The target was ferredoxin from Methanobacteriales.

Target sequence: MKVVVDKDKCTGCGKCREMCPKGFKIWNIGPDKKAEASNLRFCHVCTICAGVCPTKAIQVIRDREEDEKEGTNEKNL

Starting minibinder sequence: MSKKDLKKIGKTFGKVVLENADLEDEEKKTVKKIAKFQQDDPDGFQTQLQQFTGKNPDKFTKKDVADMFKANIKWVADDAPNVDDVVDKIIDEL

A model of the two together, with the target as the first chain:
Amino acid sequence: MKVVVDKDKCTGCGKCREMCPKGFKIWNIGPDKKAEASNLRFCHVCTICAGVCPTKAIQVIRDREEDEKEGTNEKNL
Amino acid sequence: MSKKDLKKIGKTFGKVVLENADLEDEEKKTVKKIAKFQQDDPDGFQTQLQQFTGKNPDKFTKKDVADMFKANIKWVADDAPNVDDVVDKIIDEL
Repeated sequence: MKVVVDKDKCTGCGKCREMCPKGFKIWNIGPDKKAEASNLRFCHVCTICAGVCPTKAIQVIRDREEDEKEGTNEKNL
Repeated sequence: MSKKDLKKIGKTFGKVVLENADLEDEEKKTVKKIAKFQQDDPDGFQTQLQQFTGKNPDKFTKKDVADMFKANIKWVADDAPNVDDVVDKIIDEL
């Protein structure tokens, strides 16, 4: 499982860290003023961080064998 | 499922979990924050569900919502034995 931040969209507002129950362990605002997720062993995949992001910069990628459905963009073969 | 439906669902989630789940004080604070987010930001709640389910919003089901709430409750209280009952009550109040 991965949590990816689109740095072009991220404003560094910190809502993802604030709303994440493990935010102090998972979320950091880096030197580029963009959010970054780490320590994902504490993540319970609630996806709240993706929801609270005002620019929708966060994507939670689950361990799937096939990427059949992109929740935001429809482009399948 | 409409954003109006999602707003009601978020309100119901907070109410039912706080009334029925066996939570510590810190866990209750977290639930209140989540419920406030879901009530105040139906667009954001929709995004949360999209990320959790991998589905478009018009395909959300009550089961998808139940599965997401089960995940949220297990996160808050790892050994909450009545998770299924709490989730059932949330769905019944929709």

All structures and binding changes described here were predicted by a computational model, and none was observed experimentally.

The first step made the mutation F52L in helix 3 of the starting binder, where F52 lay against target T47 and R62 and hydrogen-bonded to R62 through its backbone. What F52L did to predicted binding was leave it essentially as it was, so the starting design remained the template. Leucine kept the T47 contact and the backbone bond but no longer packed against R62, suggesting that this part of the ring's contact was dispensable.

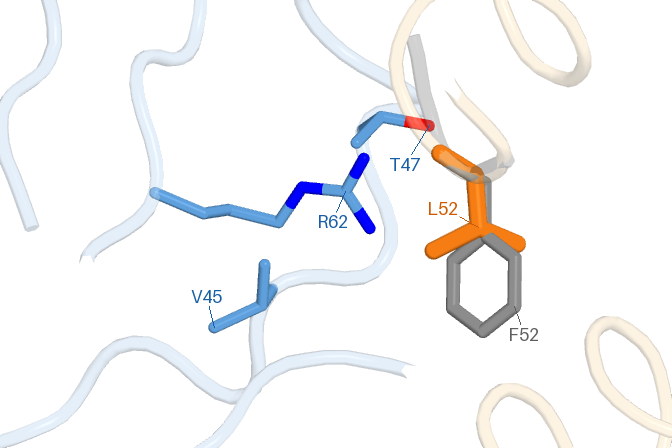
F52L near target V45, T47 and R62, with the old binder overlaid on the new pose, the old side chain in gray, the new one in orange and target residues in blue. These views use one predicted model apiece and draw its polar contacts as dashes; the text follows the consensus of the predictions, so the two can differ.

The next step was W75S, in binder helix 4, where the tryptophan rested on target P21 and H44. Set against the template, the W75S variant was a stronger predicted binder, and it became the new template. Serine kept those contacts, reached target C46 and formed a backbone hydrogen bond to target K22. Binder N72, K74 and V76 also came to rest on target I48, H44 and P21, respectively. The bulky indole had probably held helix 4 away from this surface, and a small side chain let it settle.

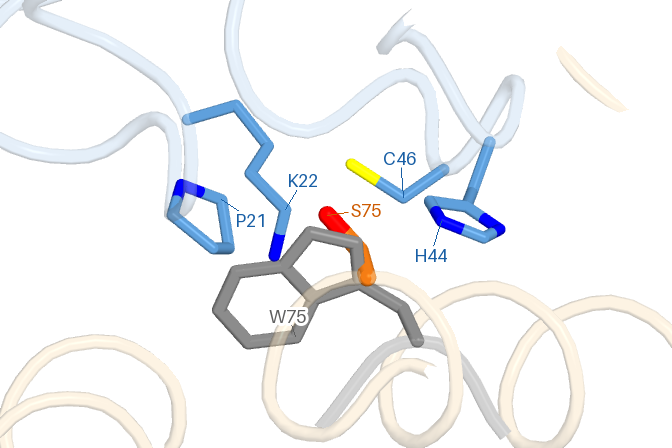
W75S with target P21, K22, H44 and C46.

F52Y then added a hydroxyl to the binder ring that sat on target T47 and R62. According to the prediction, this variant bound about as well as the template, and it was set aside. Tyrosine kept the backbone bond to R62 and packed on target V45 and T47. Its hydroxyl found no hydrogen-bonding partner, so the change seemed to trade one contact for a similar one.

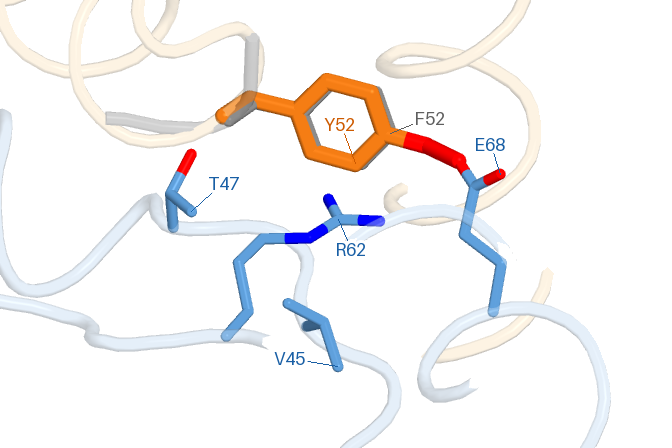
F52Y with target V45, T47, R62 and E68.

K59Q removed a positive charge from a binder loop residue that had no persistent contact with the target. Our calculations indicated that it was neutral toward complex formation, and the template stayed the same. Glutamine did not engage the target either, which likely explained the indifference.

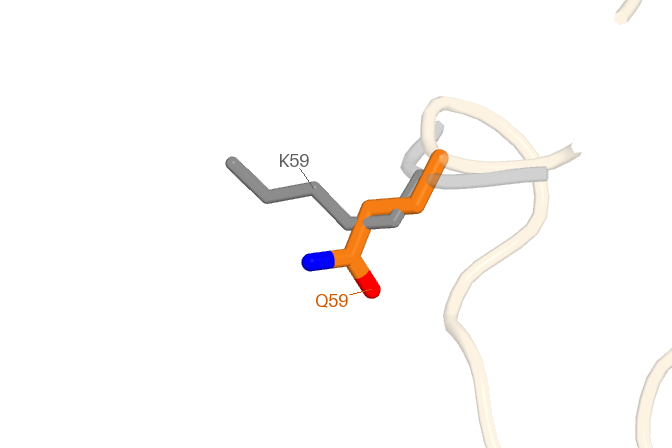
K59Q, with no target residue close enough to draw.

The following step, F45L, shrank a hydrophobic residue in binder helix 3 that made no lasting target contact. It was best thought of as a neutral mutation for predicted binding and was not kept. L45 also stayed off the target. Elsewhere, binder N72 gained a hydrogen bond to the backbone of target C46, while binder Q51 lost one to the backbone of target I58, and these changes may have offset each other.

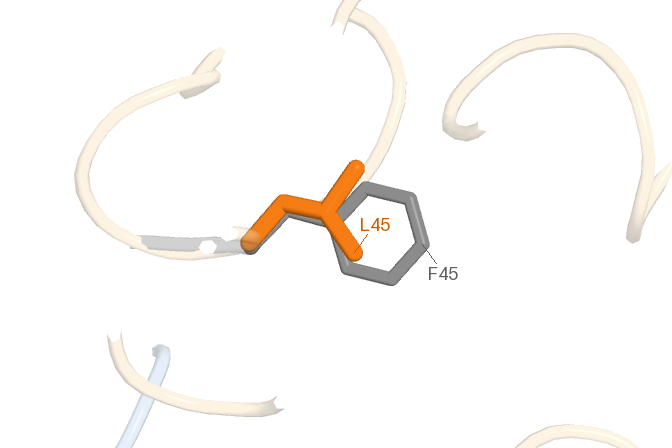
F45L, with no target residue within drawing range.

D64N neutralized an aspartate in binder helix 4 that had no regular partner on the target. Its computed effect was to leave binding about where it was, and the template retained D64. Asparagine picked up no contact, so the charge here appeared to matter little.

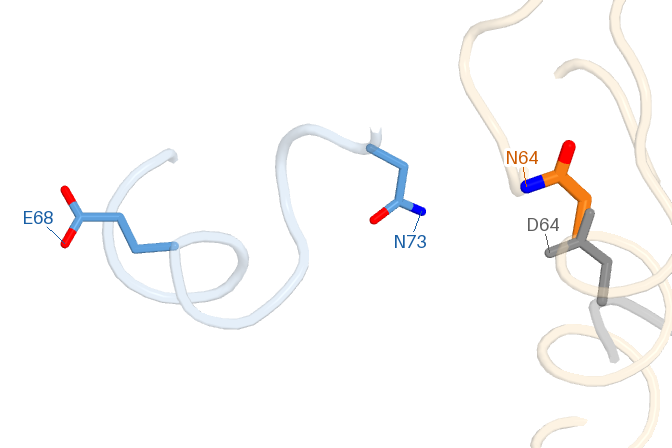
D64N with target E68 and N73.

K33R, in binder helix 2, replaced a lysine that lay along target M19 in this template. Compared with the template, the variant was predicted to be an equivalent binder, and it was not adopted. Arginine lay along M19 too, presumably because both residues have a long aliphatic stem that can cover a methionine.

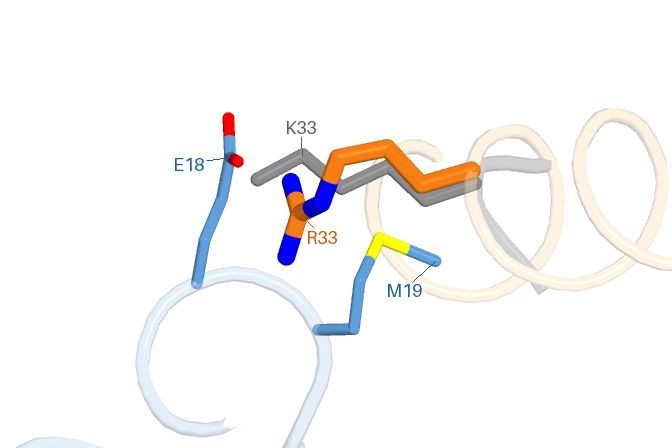
K33R with target E18 and M19.

The next step combined T12I+E27Q+F52Y+K59Q. Binder T12 in helix 1, E27 in helix 2 and K59 in a loop had no sustained target contacts, while F52 packed on target T47 and R62. According to the prediction, the combination bound better than the template, and all four mutations were carried forward. Y52 made the same contacts as phenylalanine, the other new residues stayed off the target, and binder N72 gained a hydrogen bond to the backbone of target C46.

The contacts did not readily explain the gain, since that bond had also appeared with F45L to no net benefit. F52Y and K59Q had each been neutral alone, so T12I, E27Q or some joint effect could have been responsible.

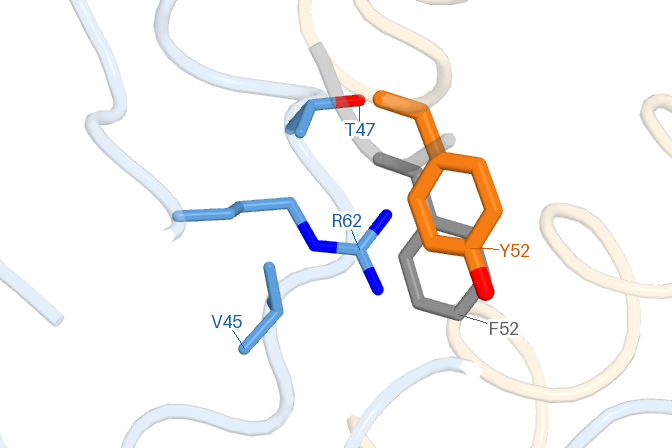
F52Y, from the combined step, with target V45, T47 and R62.

F45L was tried again on the new template, where binder F45 still did not engage the target. Our calculations indicated that it neither favored nor disfavored complex formation, and it was left out. Leucine again made no contact, consistent with a position that tolerated either hydrophobic side chain.

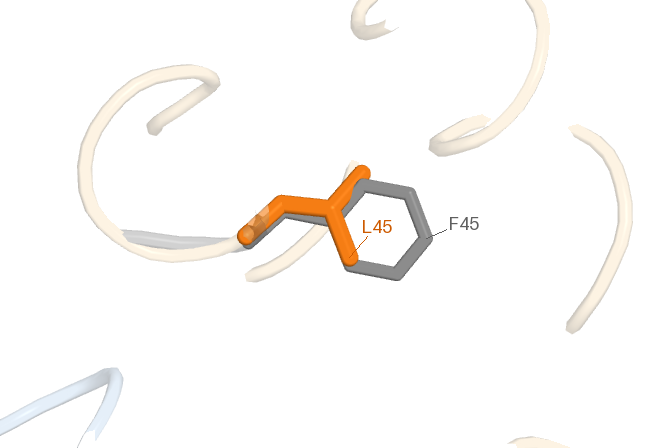
F45L on the updated template, with no target residue near enough to show.

D41N changed a binder loop aspartate that only grazed target G51. This amounted to a neutral mutation for modelled binding, so D41 stayed. Asparagine lost the faint contact, which had probably contributed little.

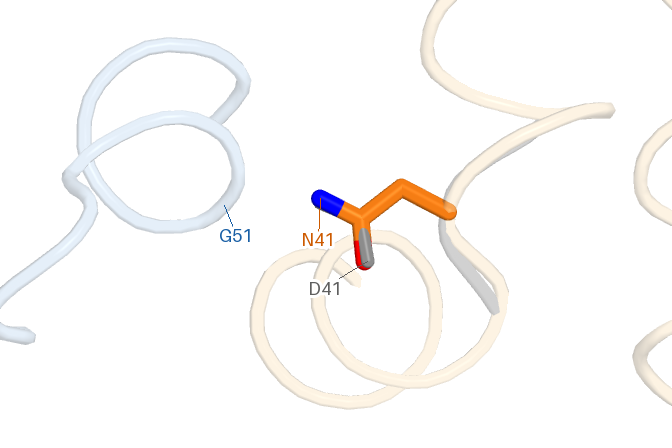
D41N with target G51.

M1P replaced the binder's N-terminal methionine, which had no stable contact with the target. Its predicted effect was to strengthen binding, and the variant became the template. Proline just brushed L77, the target's C-terminal residue, and the binding pose shifted. So light a touch seemed unlikely to explain the gain. The shift may have mattered more, as binder F60, K62 and V65 all lay against L77 in the resulting model.

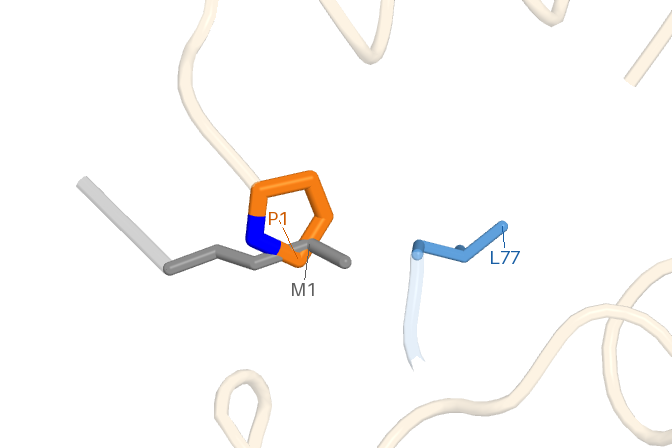
M1P with target L77.

S75I put a larger, branched side chain in helix 4, where binder S75 nestled against target P21, H44 and C46 and made a backbone hydrogen bond to target K22. Set against the template, the S75I variant was a weaker predicted binder, and serine was retained. Isoleucine packed on all of these residues, and binder T61 reached target E74, but the bond to K22 disappeared and binder K74 lost target H44. Together with the tryptophan result, this suggested that bulk at position 75 kept the neighboring backbone and side chains from seating well.

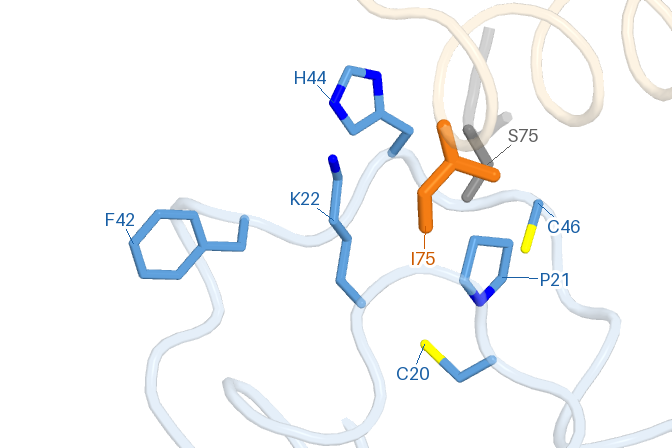
S75I with target C20, P21, K22, F42, H44 and C46.

The following step was K33M+Q48V+Y52A+F60M. In the template, binder K33 packed on target M19 and hydrogen-bonded to the backbone of target E18. Binder Q48, in helix 3, packed on target T47 and I48 and bonded to the backbone of target C46. Binder Y52 covered target T47 and R62, and the loop residue F60 held target L77 through packing and a bond between backbones. According to the prediction, this variant bound far worse than the template, and it was discarded.

M33 and V48 still packed against the target, but their side chains could not form the hydrogen bonds to E18 and C46. A52 kept only its backbone bond, and M60 let go of L77. Binder K62 also lost L77, and binder T47 lost a hydrogen bond to target K56. New packing by binder F37 on target M19 and binder T47 on target A50 evidently did not compensate. The losses were widespread, and no single mutation could be blamed.

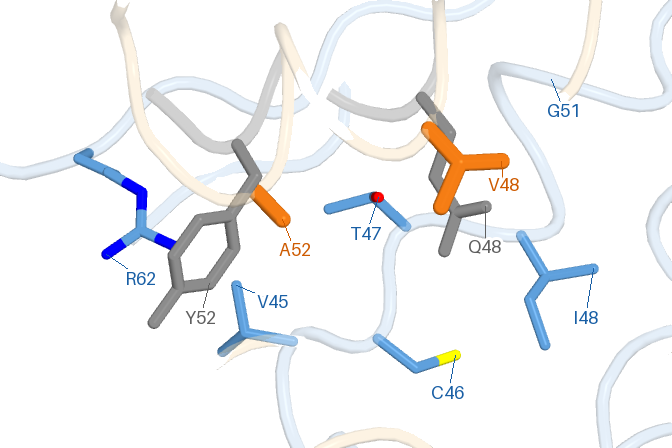
Q48V and Y52A with target V45, C46, T47, I48, G51 and R62.

K33R was then revisited, now that binder K33 bonded to the backbone of target E18 as well as lying on M19. Our calculations indicated that it was neutral toward complex formation, and lysine stayed. Arginine kept the M19 packing without the E18 bond, which suggested that the bond was not essential.

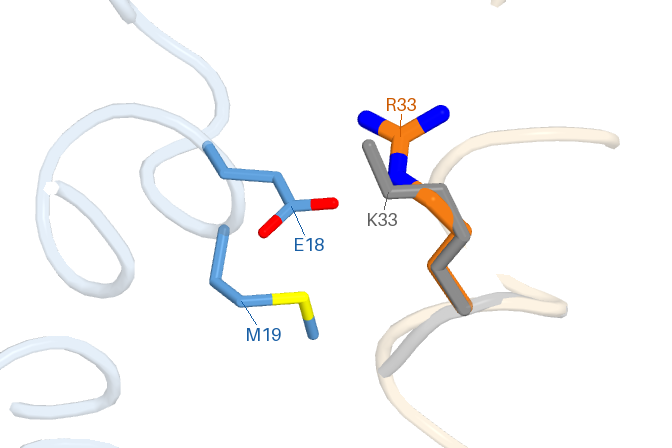
K33R on the M1P template, with target E18 and M19.

Next came G44E+Y52W+V76M+D78Y. Binder G44, in helix 3, lightly touched target G51, Y52 lay on target T47 and R62, and V76 in helix 4 rested on target P21. Binder D78, in the loop after helix 4, formed a salt bridge with target K22 and a hydrogen bond to target H44. The set was predicted to be a large downgrade to binding, and none of it was kept.

E44 gained a salt bridge with target K15 and packed on target G51 and V52, W52 extended to target V45, and M76 stayed on P21. However, Y78 lost hold of the target, and binder Q51 lost its bond to the backbone of target I58. Losing the aspartate's polar contacts was a plausible cause, as was crowding by the larger side chains, but this step could not separate them.

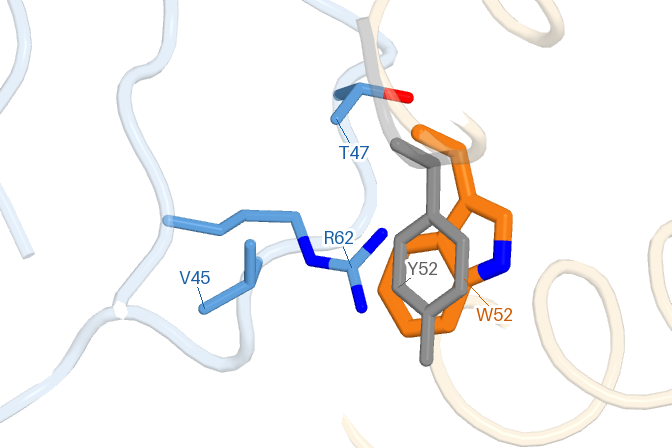
Y52W with target V45, T47 and R62.

D78L changed only the binder aspartate that paired with target K22 and H44. What it did to computed binding was weaken it, so D78 remained. Leucine packed on H44 but could form neither the salt bridge nor the hydrogen bond. Binder K74 also lost H44, and binder S75 lost its backbone bond to K22. The carboxylate therefore seemed to suit this basic, polar patch and to help hold the end of helix 4 in place.

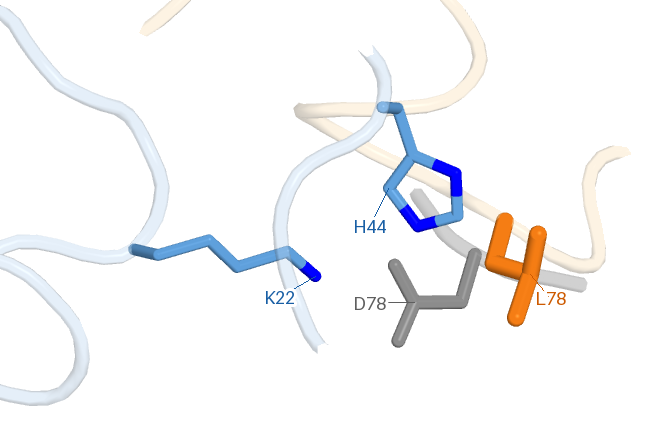
D78L with target K22 and H44.

In I9L+Q48R+K62R+V65A, three mutations fell beside target L77, which binder I9 in helix 1 grazed and binder K62 and V65 in helix 4 packed against. The fourth replaced binder Q48, which engaged target C46, T47 and I48. Relative to the template, the variant was predicted to be a weaker binder, and it was dropped.

L9 and A65 both packed on L77, and R48 preserved the glutamine's contacts. R62 moved to target K75, making a backbone bond but bringing like charges together. Binder F37, T61 and A71 gained packing, while binder K33 lost its bond to target E18, N72 came off target I48 and S75 came off target C46. Charge repulsion and a less snug helix 4 may both have contributed, though neither was isolated.

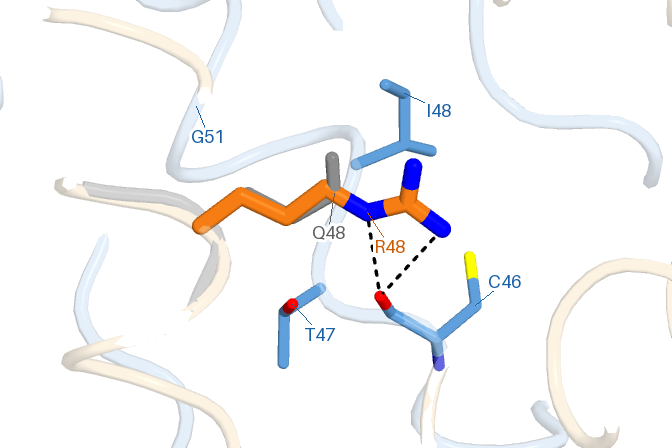
Q48R with target C46, T47, I48 and G51.

The best design overall was the template established by M1P, carrying M1P+T12I+E27Q+F52Y+K59Q+W75S. It was predicted to bind far better than the starting design, with a confidently modelled interface.

Final sequence: PSKKDLKKIGKIFGKVVLENADLEDEQKKTVKKIAKFQQDDPDGFQTQLQQYTGKNPDQFTKKDVADMFKANIKSVADDAPNVDDVVDKIIDEL

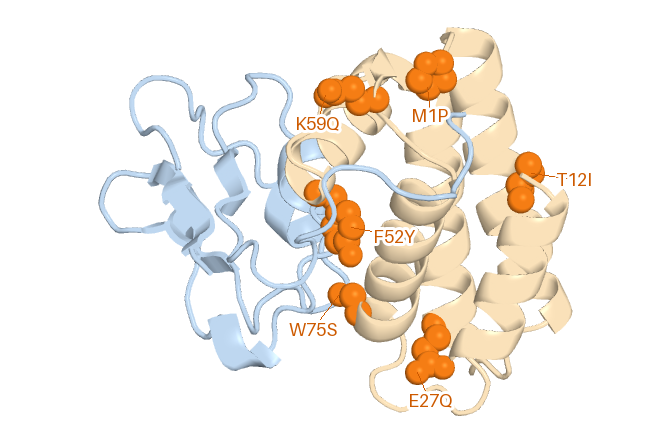
The whole final complex, with the target in pale blue, the binder in pale orange and side chains that differ from the start as orange spheres.

The predictions favored a binder that sat close against target P21, K22, H44 and C46, with a small residue such as serine at binder position 75 and an acidic one at 78. These were the clearest preferences from single mutations, and they argued against bulk at 75 and a hydrophobic replacement at 78. Proline at position 1 was also favored, possibly through its effect on the pose.

The rest of the modelled interface was carried by binder T30 and V76 on target P21, hydrophobic I34 and F37 on target I48, G51 and V52, and F60, K62 and V65 around target L77. Polar Q48, Q51 and N72 bonded to the target backbone at C46, I58 and V60. Position 33 accepted lysine or arginine over target M19, and position 52 accepted leucine, phenylalanine or tyrosine over target T47. Combinations that stripped hydrogen bonds and aromatic packing together, enlarged several interface residues at once, or placed arginine beside target K75 were disfavored, even when they created new contacts.